# A nanobody against a bacterial response regulatory domain

The surface this nanobody covers is formed by two helical stretches and their neighbouring loops, where aromatic and aliphatic side chains lie among charged ones. It belongs to a response regulatory domain-containing protein from the candidate phyla of bacteria.

Target sequence: MDILIVDDEAVLAAMVLMMLNGRGYHASVAGDGRRAAEMIKMDPPDLVISDLAMPTMDGLQLLEWLRNHRSLDKVKFMIMTGKQNVLGPLKRHSIEADDSIAKPFTEEQLLAKVIKLIGHPAKKE

Starting nanobody: DVQLQESGGGLVQAGGSLRLSCAASGSVLSFFSMGWWRQAPGKEREFVARIWFDGSTKLADSVKGRFTISIDSAENTLALQMNRLKPEDTAVYYCFAYDSGQYWGQGTQVTVSS

Folding the sequences together gives this model.
Amino acid sequence: MDILIVDDEAVLAAMVLMMLNGRGYHASVAGDGRRAAEMIKMDPPDLVISDLAMPTMDGLQLLEWLRNHRSLDKVKFMIMTGKQNVLGPLKRHSIEADDSIAKPFTEEQLLAKVIKLIGHPAKKE
Amino acid sequence: DVQLQESGGGLVQAGGSLRLSCAASGSVLSFFSMGWWRQAPGKEREFVARIWFDGSTKLADSVKGRFTISIDSAENTLALQMNRLKPEDTAVYYCFAYDSGQYWGQGTQVTVSS
């Protein structure tokens, strides 16, 4: 898979999945951080897009776990956020995501960030 | 409701060893991660060690090579083996667990005399 979407909100996850698959990426969804970690170990994606929900810290816990695995160093990590100050806790842990995207976002905003991180989808004509 | 209880703290001379244990009211295997943090007088709480559900671990640079974190599934405990202790390791040590929320023990005092 190219992209793993980690979000417990099924409607948003489905929308992001459809945006990415409609543009030629191979995206999948995980509903929580533990399931996401299992999927990443079995089939490492190029990019993880993870919600950072309050009161849970699943996105930060997943990112910290990911950065602790050297075999997964190439996996990019982007945070989906509804608030401006979500990156503060990441700096406290000396762990940084590769990018973030503020909700709500357009398909064009999402694709611009995905292309920046992992390039265009590998489509053949 | 998850309860965490530390044990094994005490007074030890520099160069000595201690083993801390953390008992959980639920299964230690059910957490996404568990770990140890410590707080010395007048300092902020700092990370010591973490173990994730898949057995992977991380230790703070200041304790690498001296401390080992492990889960004993038979005893249902998290352990911290502390070797070659230094006076700067003196602190209250807190057990930590995470799944969808954060859980902390009440702490156990470790004092390393020179």
């Amino acid at each position: 898979m190219d992209i793993l979407i980690v979000d417990d909100e099924a409607v948003l996850a489905a929308m992001v999945l459809m945006m990415l698959n409609g543009r030629g990426y191979h995206a999948s969804v995980a509903g929580d951080g533990r399931r996401a970690a299992e999927m990443i170990k079995m089939d490492p994606p190029d990019l993880v897009i993870s919600d950072l929900a309050m009161p849970t810290m699943d996105g930060l816990q997943l990112l910290e776990w990911l950065r602790n695995h050297r075999s997964l160093d190439k996996v990019k990590f982007m945070i989906m956020t509804g608030k401006q100050n979500v990156l503060g806790p990441l700096k406290r842990h000396s762990i940084e995501a590769d990018d973030s995207i503020a909700k709500p976002f357009t398909e064009e905003q999402l694709l611009a960030k995905v292309i920046k991180l992992i390039g265009h989808p590998a489509k053949k004509e | 409701d998850v309860q965490l209880q530390e044990s094994g703290g005490g007074l030890v001379q520099a160069g000595g060893s201690l083993r801390l244990s953390c008992a959980a009211s639920g299964s230690v295997l059910s957490f996404f991660s568990m770990g140890w943090w410590r707080q010395a007088p007048g300092k902020e709480r700092e990370f010591v060690a973490r173990i994730w559900f898949d057995g992977s671990t991380k230790l703070a640079d200041s304790v690498k090579g001296r401390f080992t974190i492990s889960i004993d599934s038979a005893e249902n405990t998290l352990a911290l083996q502390m070797n070659r202790l230094k006076p700067e390791d003196t602190a209250v040590y807190y057990c930590f667990a995470y799944d969808s929320g954060q859980y902390w023990g009440q702490g156990t005092q470790v004092t390393v005399s020179s």

All structures and effects on binding described here come from a predictive model, not from laboratory measurement. Numbering runs sequentially along each chain rather than following an antibody scheme.

At the outset, the binder's CDR1 sets Phe32 among target Gly33, Arg34, Gln61, Leu62 and Trp65. CDR2 spreads from target Arg34 and Lys41 across to Glu64, Trp65, Asn68 and His69, while CDR3 reaches the loop around target Met57 and Asp58. Each design is built on the best so far, the baseline, and compared with it. Mutations are always in the binder.

## p.Phe31Tyr/p.Arg50Tyr/p.Trp52Arg/p.Phe53Lys

The computed result for these mutations is weaker binding. In the baseline, binder Arg50 forms a salt bridge with target Glu64 and a hydrogen bond to Gln61. Binder Trp52 lies against target Glu64, Trp65 and Asn68, Phe53 against Arg34, Ala37 and Glu38, and Phe31 only grazes Arg34. The variant cannot be placed reliably. Losing an ion pair and two aromatic surfaces together is a plausible cause, though their shares cannot be separated.

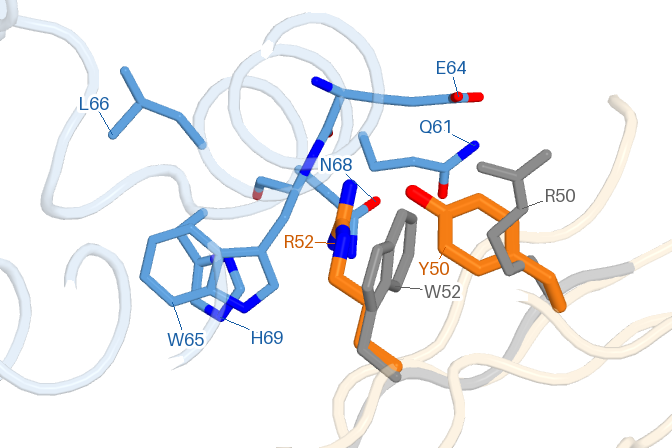
Binder p.Trp52Arg and p.Arg50Tyr are laid onto the earlier pose near target Gln61, Glu64, Trp65 and Asn68, with old side chains gray, new ones orange and target residues blue. In every panel, a dashed line is a polar contact in that particular model; the text goes by what most predictions agree on, which may be fewer bonds.

## p.Ser56Asp/p.Tyr98Val

This variant looks like a worse binder than the baseline in the prediction. Binder Tyr98 rests on target Met57 and Gln61 and hydrogen-bonds to Asp58, including its backbone. Binder Ser56 merely brushes target Trp65, Asn68 and His69. No dependable pose emerges. Valine has neither tyrosine's reach nor its hydroxyl, which may matter, although the added charge could also contribute.

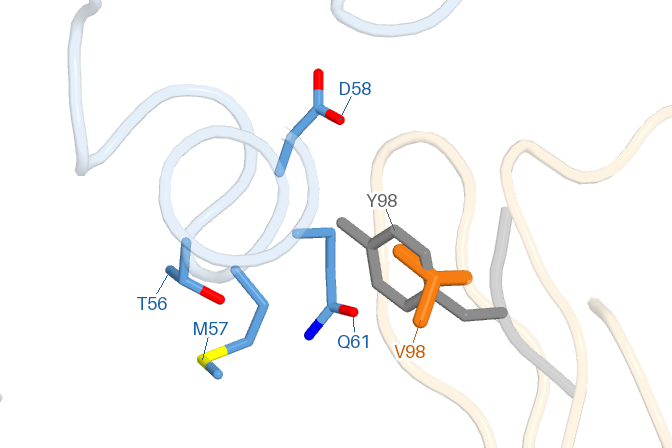
Binder p.Tyr98Val is shown with target Thr56, Met57, Asp58 and Gln61.

## p.Tyr98Phe/p.Ser100Leu

Together, these mutations make predicted binding weaker. Phenylalanine keeps the ring of binder Tyr98 but drops the hydroxyl available to target Asp58. Leucine adds bulk where binder Ser100 sits lightly against target Thr56. The pose is again uncertain, so lost hydrogen bonding and crowding at the loop both remain possible explanations.

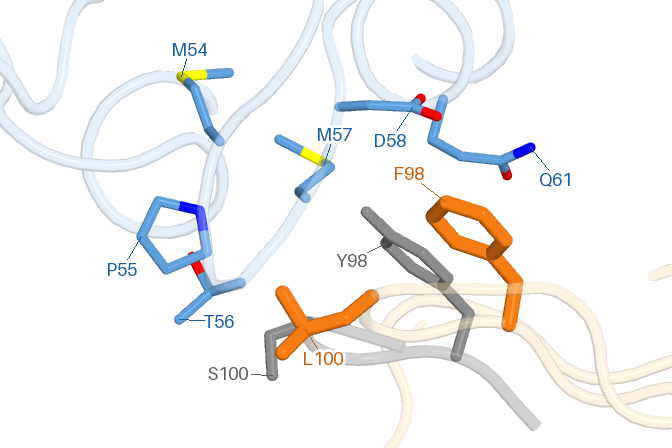
Binder p.Tyr98Phe and p.Ser100Leu are shown beside the target segment from Met54 to Asp58, and Gln61.

## p.Phe32Trp/p.Gly101Arg

With this pair, modelled binding improves. Binder Trp32 keeps phenylalanine's contacts with target Gly33, Arg34, Gln61, Leu62 and Trp65, and extends to Ala37 and Met57. Binder position 101 has no persistent target contact before or after. Elsewhere, binder Ser100 gains a main-chain hydrogen bond with target Thr56, while binder Ser33 loses its bond to target Gln61.

The larger indole probably fills this largely nonpolar site more completely, although neither mutation is tested alone. Both enter the baseline.

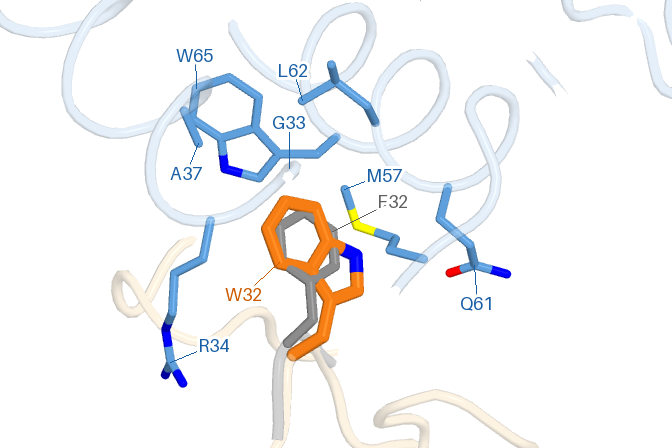
Binder p.Phe32Trp is shown among target Gly33, Arg34, Ala37, Met57, Gln61, Leu62 and Trp65.

## p.Ser30Asp/p.Arg50His/p.Phe53Asp/p.Asp54Phe

Assessed in the model, this design falls far short of the baseline. Binder Asp54 normally pairs with target Lys41 and hydrogen-bonds to Trp65 and His69, which phenylalanine cannot reproduce. Histidine is a short, mostly neutral substitute for binder Arg50 opposite target Glu64. The ring of binder Phe53 also goes, and Ser30, whose backbone bonds to target Arg34, becomes acidic. There is no trustworthy pose, perhaps because so much is disturbed at once.

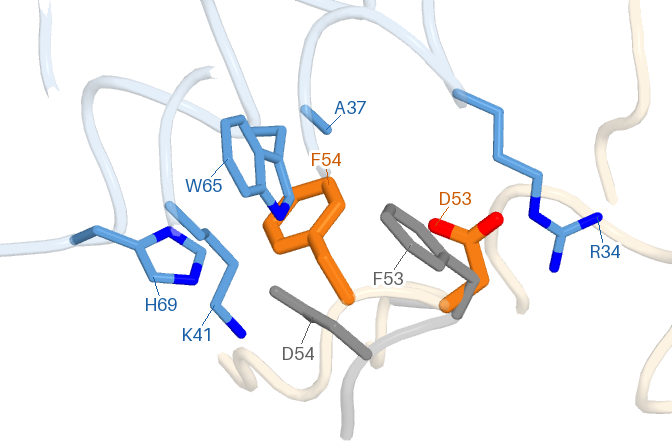
Binder p.Asp54Phe and p.Phe53Asp are overlaid on the earlier pose with target Arg34, Ala37, Lys41, Trp65 and His69.

## p.Thr57Ile/p.Tyr98Arg

The calculation gives weaker binding for these mutations. Binder Arg98 makes a salt bridge with target Asp58 and both packs against and hydrogen-bonds to Gln61. However, tyrosine's contacts with target Met57 and the Asp58 backbone disappear. Binder Ile57 only skims target Asn68, where threonine made a backbone hydrogen bond, while binder Ser100 gains a bond to the backbone of target Pro55. The new polar contacts apparently fail to repay what is lost.

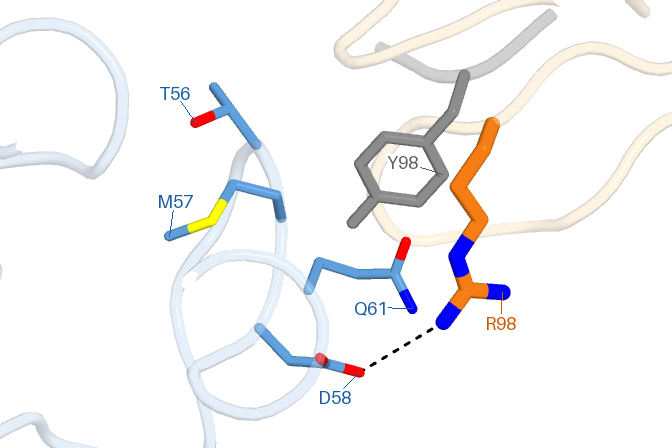
Binder p.Tyr98Arg is shown with target Thr56, Met57, Asp58 and Gln61.

## p.Phe53Arg/p.Lys58Arg

The modelled variant looks like a much worse binder than the baseline. Binder Phe53 lies on target Arg34 and Ala37, whereas binder Lys58 has only a glancing contact with target Asn68. No reliable pose is found. The change at 58 is conservative, so suspicion falls on replacing a ring with a positive charge beside target Arg34.

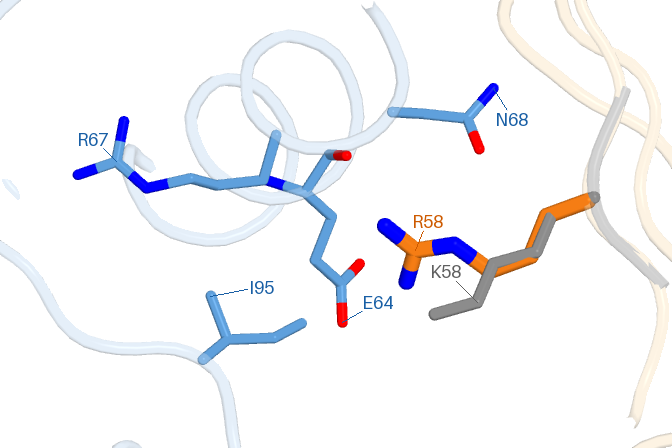
Binder p.Lys58Arg is superposed on the earlier pose near target Glu64, Arg67, Asn68 and Ile95.

## p.Phe53Asp/p.Lys58Ser

These mutations make binding much weaker in the prediction. Aspartate at binder position 53 might in principle pair with target Arg34, but it offers little to Ala37. Serine shortens the peripheral binder Lys58. The complex is left unresolved. With both charges faring badly at 53, the loss of phenylalanine's packing is a likelier common cause than repulsion alone.

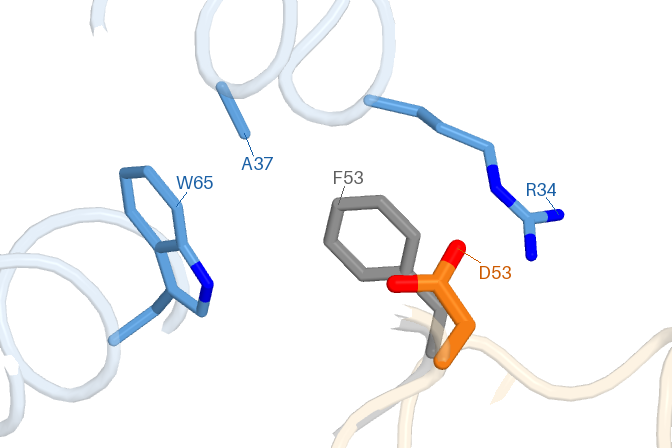
Binder p.Phe53Asp is laid onto the earlier pose beside target Arg34, Ala37 and Trp65.

## p.Phe31Tyr/p.Phe53Val

With these substitutions, predicted binding weakens sharply. Tyrosine adds a hydroxyl to binder Phe31, at the fringe near target Arg34. Valine keeps binder position 53 hydrophobic but offers less surface to target Arg34 and Ala37. The model settles on no clear pose. Hydrophobicity alone may be insufficient at 53, although Tyr31 could share the blame.

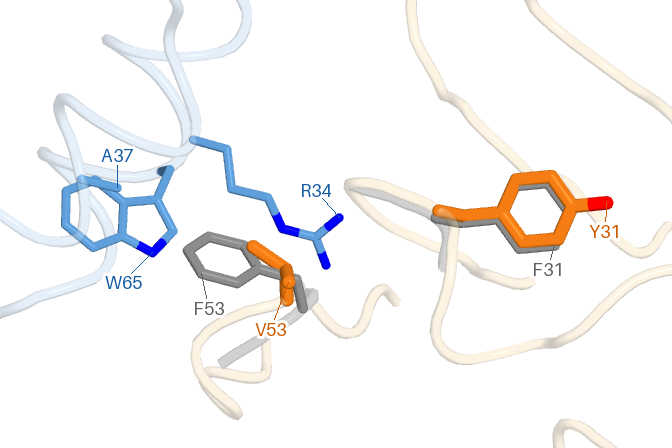
Binder p.Phe53Val and p.Phe31Tyr are overlaid on the earlier pose with target Arg34, Ala37 and Trp65.

## p.Phe53Trp/p.Tyr98His

Evaluated computationally, this design underperforms the baseline by a wide margin. Both binder positions stay aromatic, but the ring over target Arg34 and Ala37 grows, while the one against target Met57 and Gln61 becomes smaller and more polar. The placement is uncertain. Ring size and shape may matter at either site.

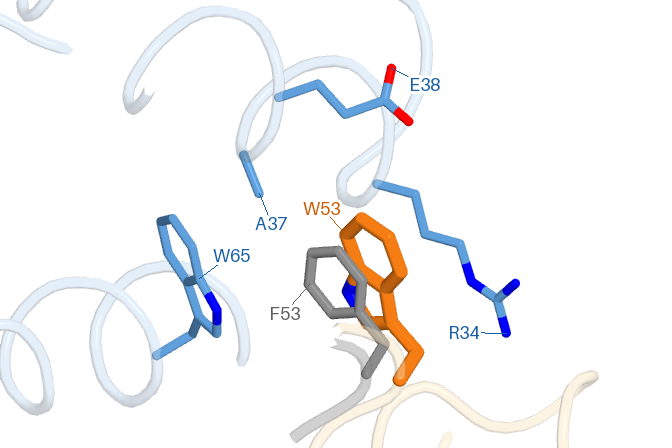
Binder p.Phe53Trp is shown with target Arg34, Ala37, Glu38 and Trp65.

## p.Trp32Phe/p.Lys58Tyr

The computed outcome here is much weaker binding. Binder position 32 returns to the smaller ring, which earlier did not reach target Ala37 or Met57, and tyrosine replaces binder Lys58 near target Asn68. No convincing pose results. This fits a preference for Trp32, but the starting design docks with phenylalanine, so Tyr58 may add to the damage.

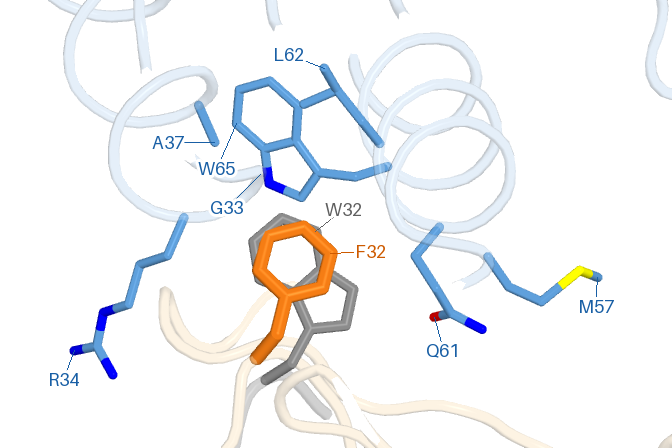
Binder p.Trp32Phe is shown among target Gly33, Arg34, Ala37, Met57, Gln61, Leu62 and Trp65.

## p.Asp54Ile

This variant is predicted to be a poorer binder than the baseline. Isoleucine can supply neither the salt bridge from binder Asp54 to target Lys41 nor its hydrogen bonds to Trp65 and His69, and the pose becomes unreliable. As a lone mutation, it ties the loss to this position, most likely to the missing carboxylate.

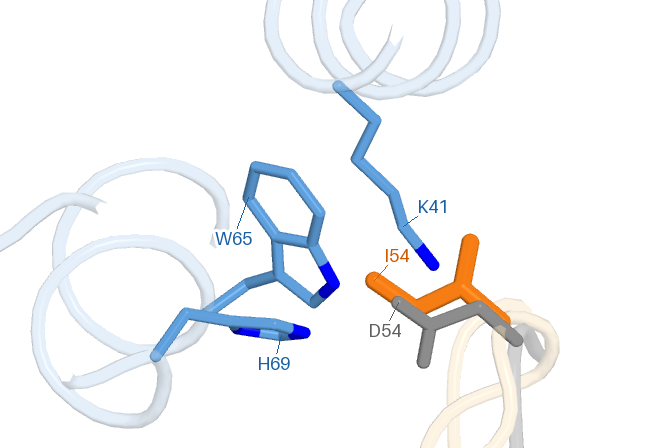
Binder p.Asp54Ile is superposed on the earlier pose with target Lys41, Trp65 and His69.

## p.Asp54Pro

Proline at this position makes modelled binding weaker. The nanobody adopts a different pose, in which Pro54 has no lasting target contact. Proline may strain CDR2, but like isoleucine it removes the carboxylate serving target Lys41, Trp65 and His69. That shared loss suggests binder Asp54 helps hold the original orientation.

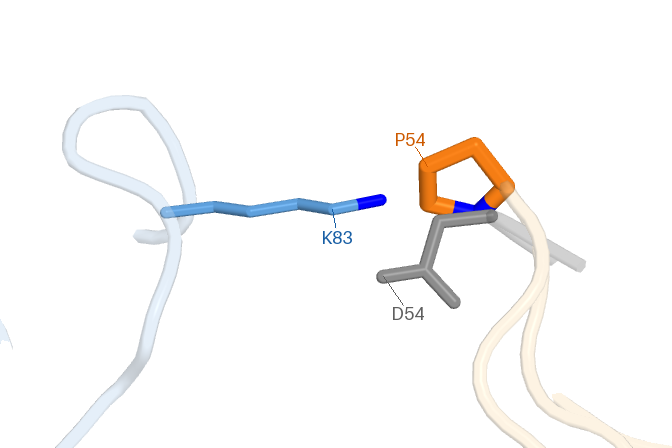
Binder p.Asp54Pro is shown with target Lys83, with the old binder laid onto the new pose.

## p.Arg50Tyr/p.Phe53Glu

With this combination, computed binding weakens greatly. Tyrosine cannot reproduce the ion pair between binder Arg50 and target Glu64, and glutamate removes the binder ring covering target Arg34 and Ala37. The model offers no secure pose. Either loss could account for the result, as both positions have changed only in designs that fare worse.

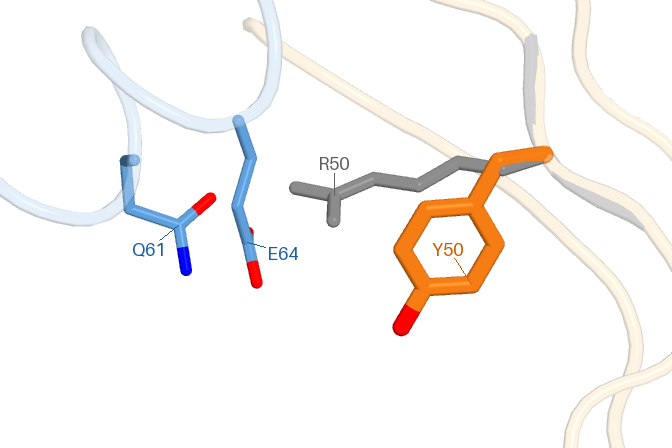
Binder p.Arg50Tyr is laid onto the earlier pose beside target Gln61 and Glu64.

## p.Phe31Pro

Assessed in the model, this design outperforms the baseline. Where binder Phe31 only grazed target Arg34, Pro31 makes a backbone hydrogen bond to it. Binder Leu29 loses its own backbone bond to that arginine, and binder Asp54 loses its bond to target His69. This exchange does not obviously explain the gain, though proline may favor a useful CDR1 conformation. Pro31 joins the baseline.

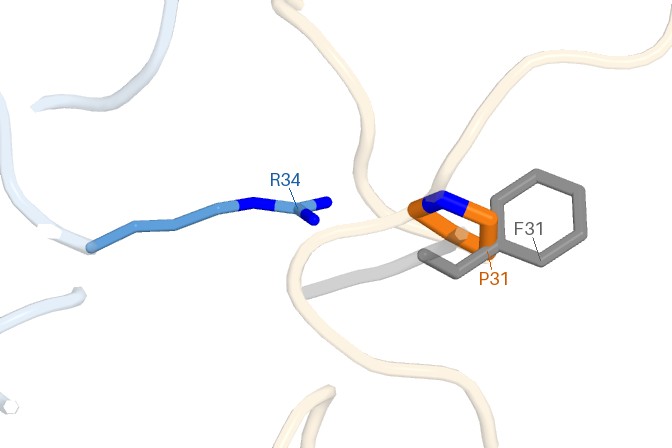
Binder p.Phe31Pro is shown with target Arg34.

## p.Pro31Phe/p.Gly55Asp/p.Lys58Leu/p.Gln102Glu

The calculation gives tighter binding for this set. The restored binder Phe31 keeps the backbone bond to target Arg34, so that bond does not require proline. Binder positions 55 and 102 stay without regular target contacts, and Leu58, like lysine, only brushes target Asn68.

The gains appear elsewhere: binder Trp32 packs on target Ala37, binder Phe53 reaches target Trp65, and binder Asp54 recovers its bond to target His69. The effect may be indirect, through loop shape or overall charge, and no single mutation can be credited. All are kept.

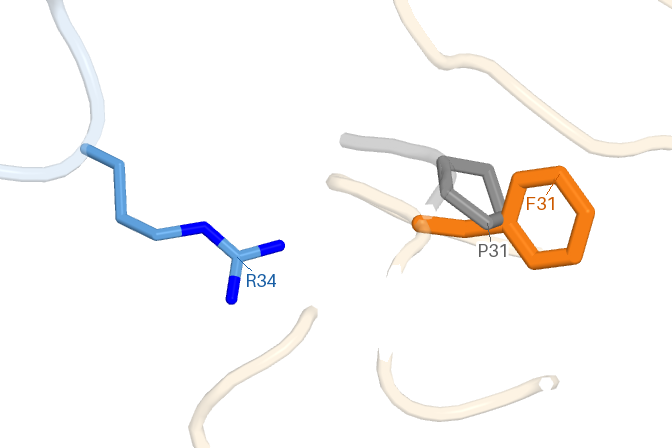
Binder p.Pro31Phe is shown with target Arg34.

## The final design

This last baseline is the best design overall: DVQLQESGGGLVQAGGSLRLSCAASGSVLSFWSMGWWRQAPGKEREFVARIWFDDSTLLADSVKGRFTISIDSAENTLALQMNRLKPEDTAVYYCFAYDSREYWGQGTQVTVSS

It differs from the start by p.Phe32Trp/p.Gly55Asp/p.Lys58Leu/p.Gly101Arg/p.Gln102Glu. Its predicted binding is far better than that of the starting nanobody, although confidence in the interface is only moderate.

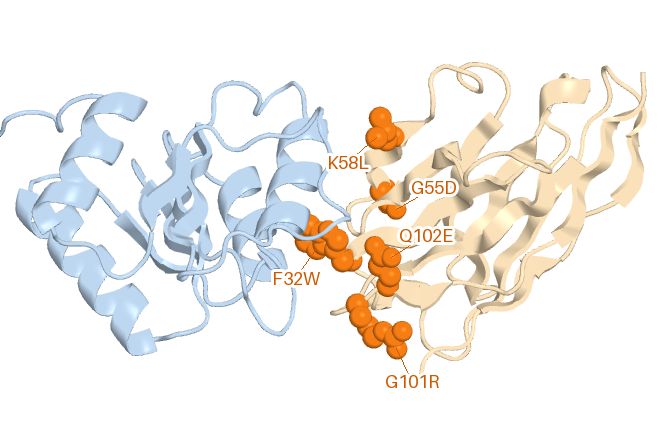
The whole final complex is shown with the target pale blue, the binder pale orange and the side chains that differ from the start as orange spheres.

## What this target wants from a binder

The predictions favor a large aromatic residue at binder position 32, with tryptophan spanning the site lined by target Ala37, Met57, Leu62 and Trp65. Around it they favor keeping binder Trp52 against target Glu64, Trp65 and Asn68, Phe53 over Arg34, Ala37 and Trp65, and Tyr98 on Met57 and Gln61.

Complementary charges flank this packing: binder Asp54 for target Lys41, and binder Arg50 for target Glu64. Backbone hydrogen bonds secure the edges, from binder positions 30 and 31 to target Arg34, binder Thr57 to target Asn68, and binder Ser100 to target Thr56.

The clearest thing to avoid is replacing binder Asp54 with a nonpolar residue, which lowers predicted binding even as a lone mutation. Designs that replace binder Arg50, Trp52, Phe53 or Tyr98 also fare worse, though always with other mutations present. The models leave more room at the rim, in binder positions 31, 55, 58, 101 and 102, provided the aromatic packing and its flanking salt bridges stay intact.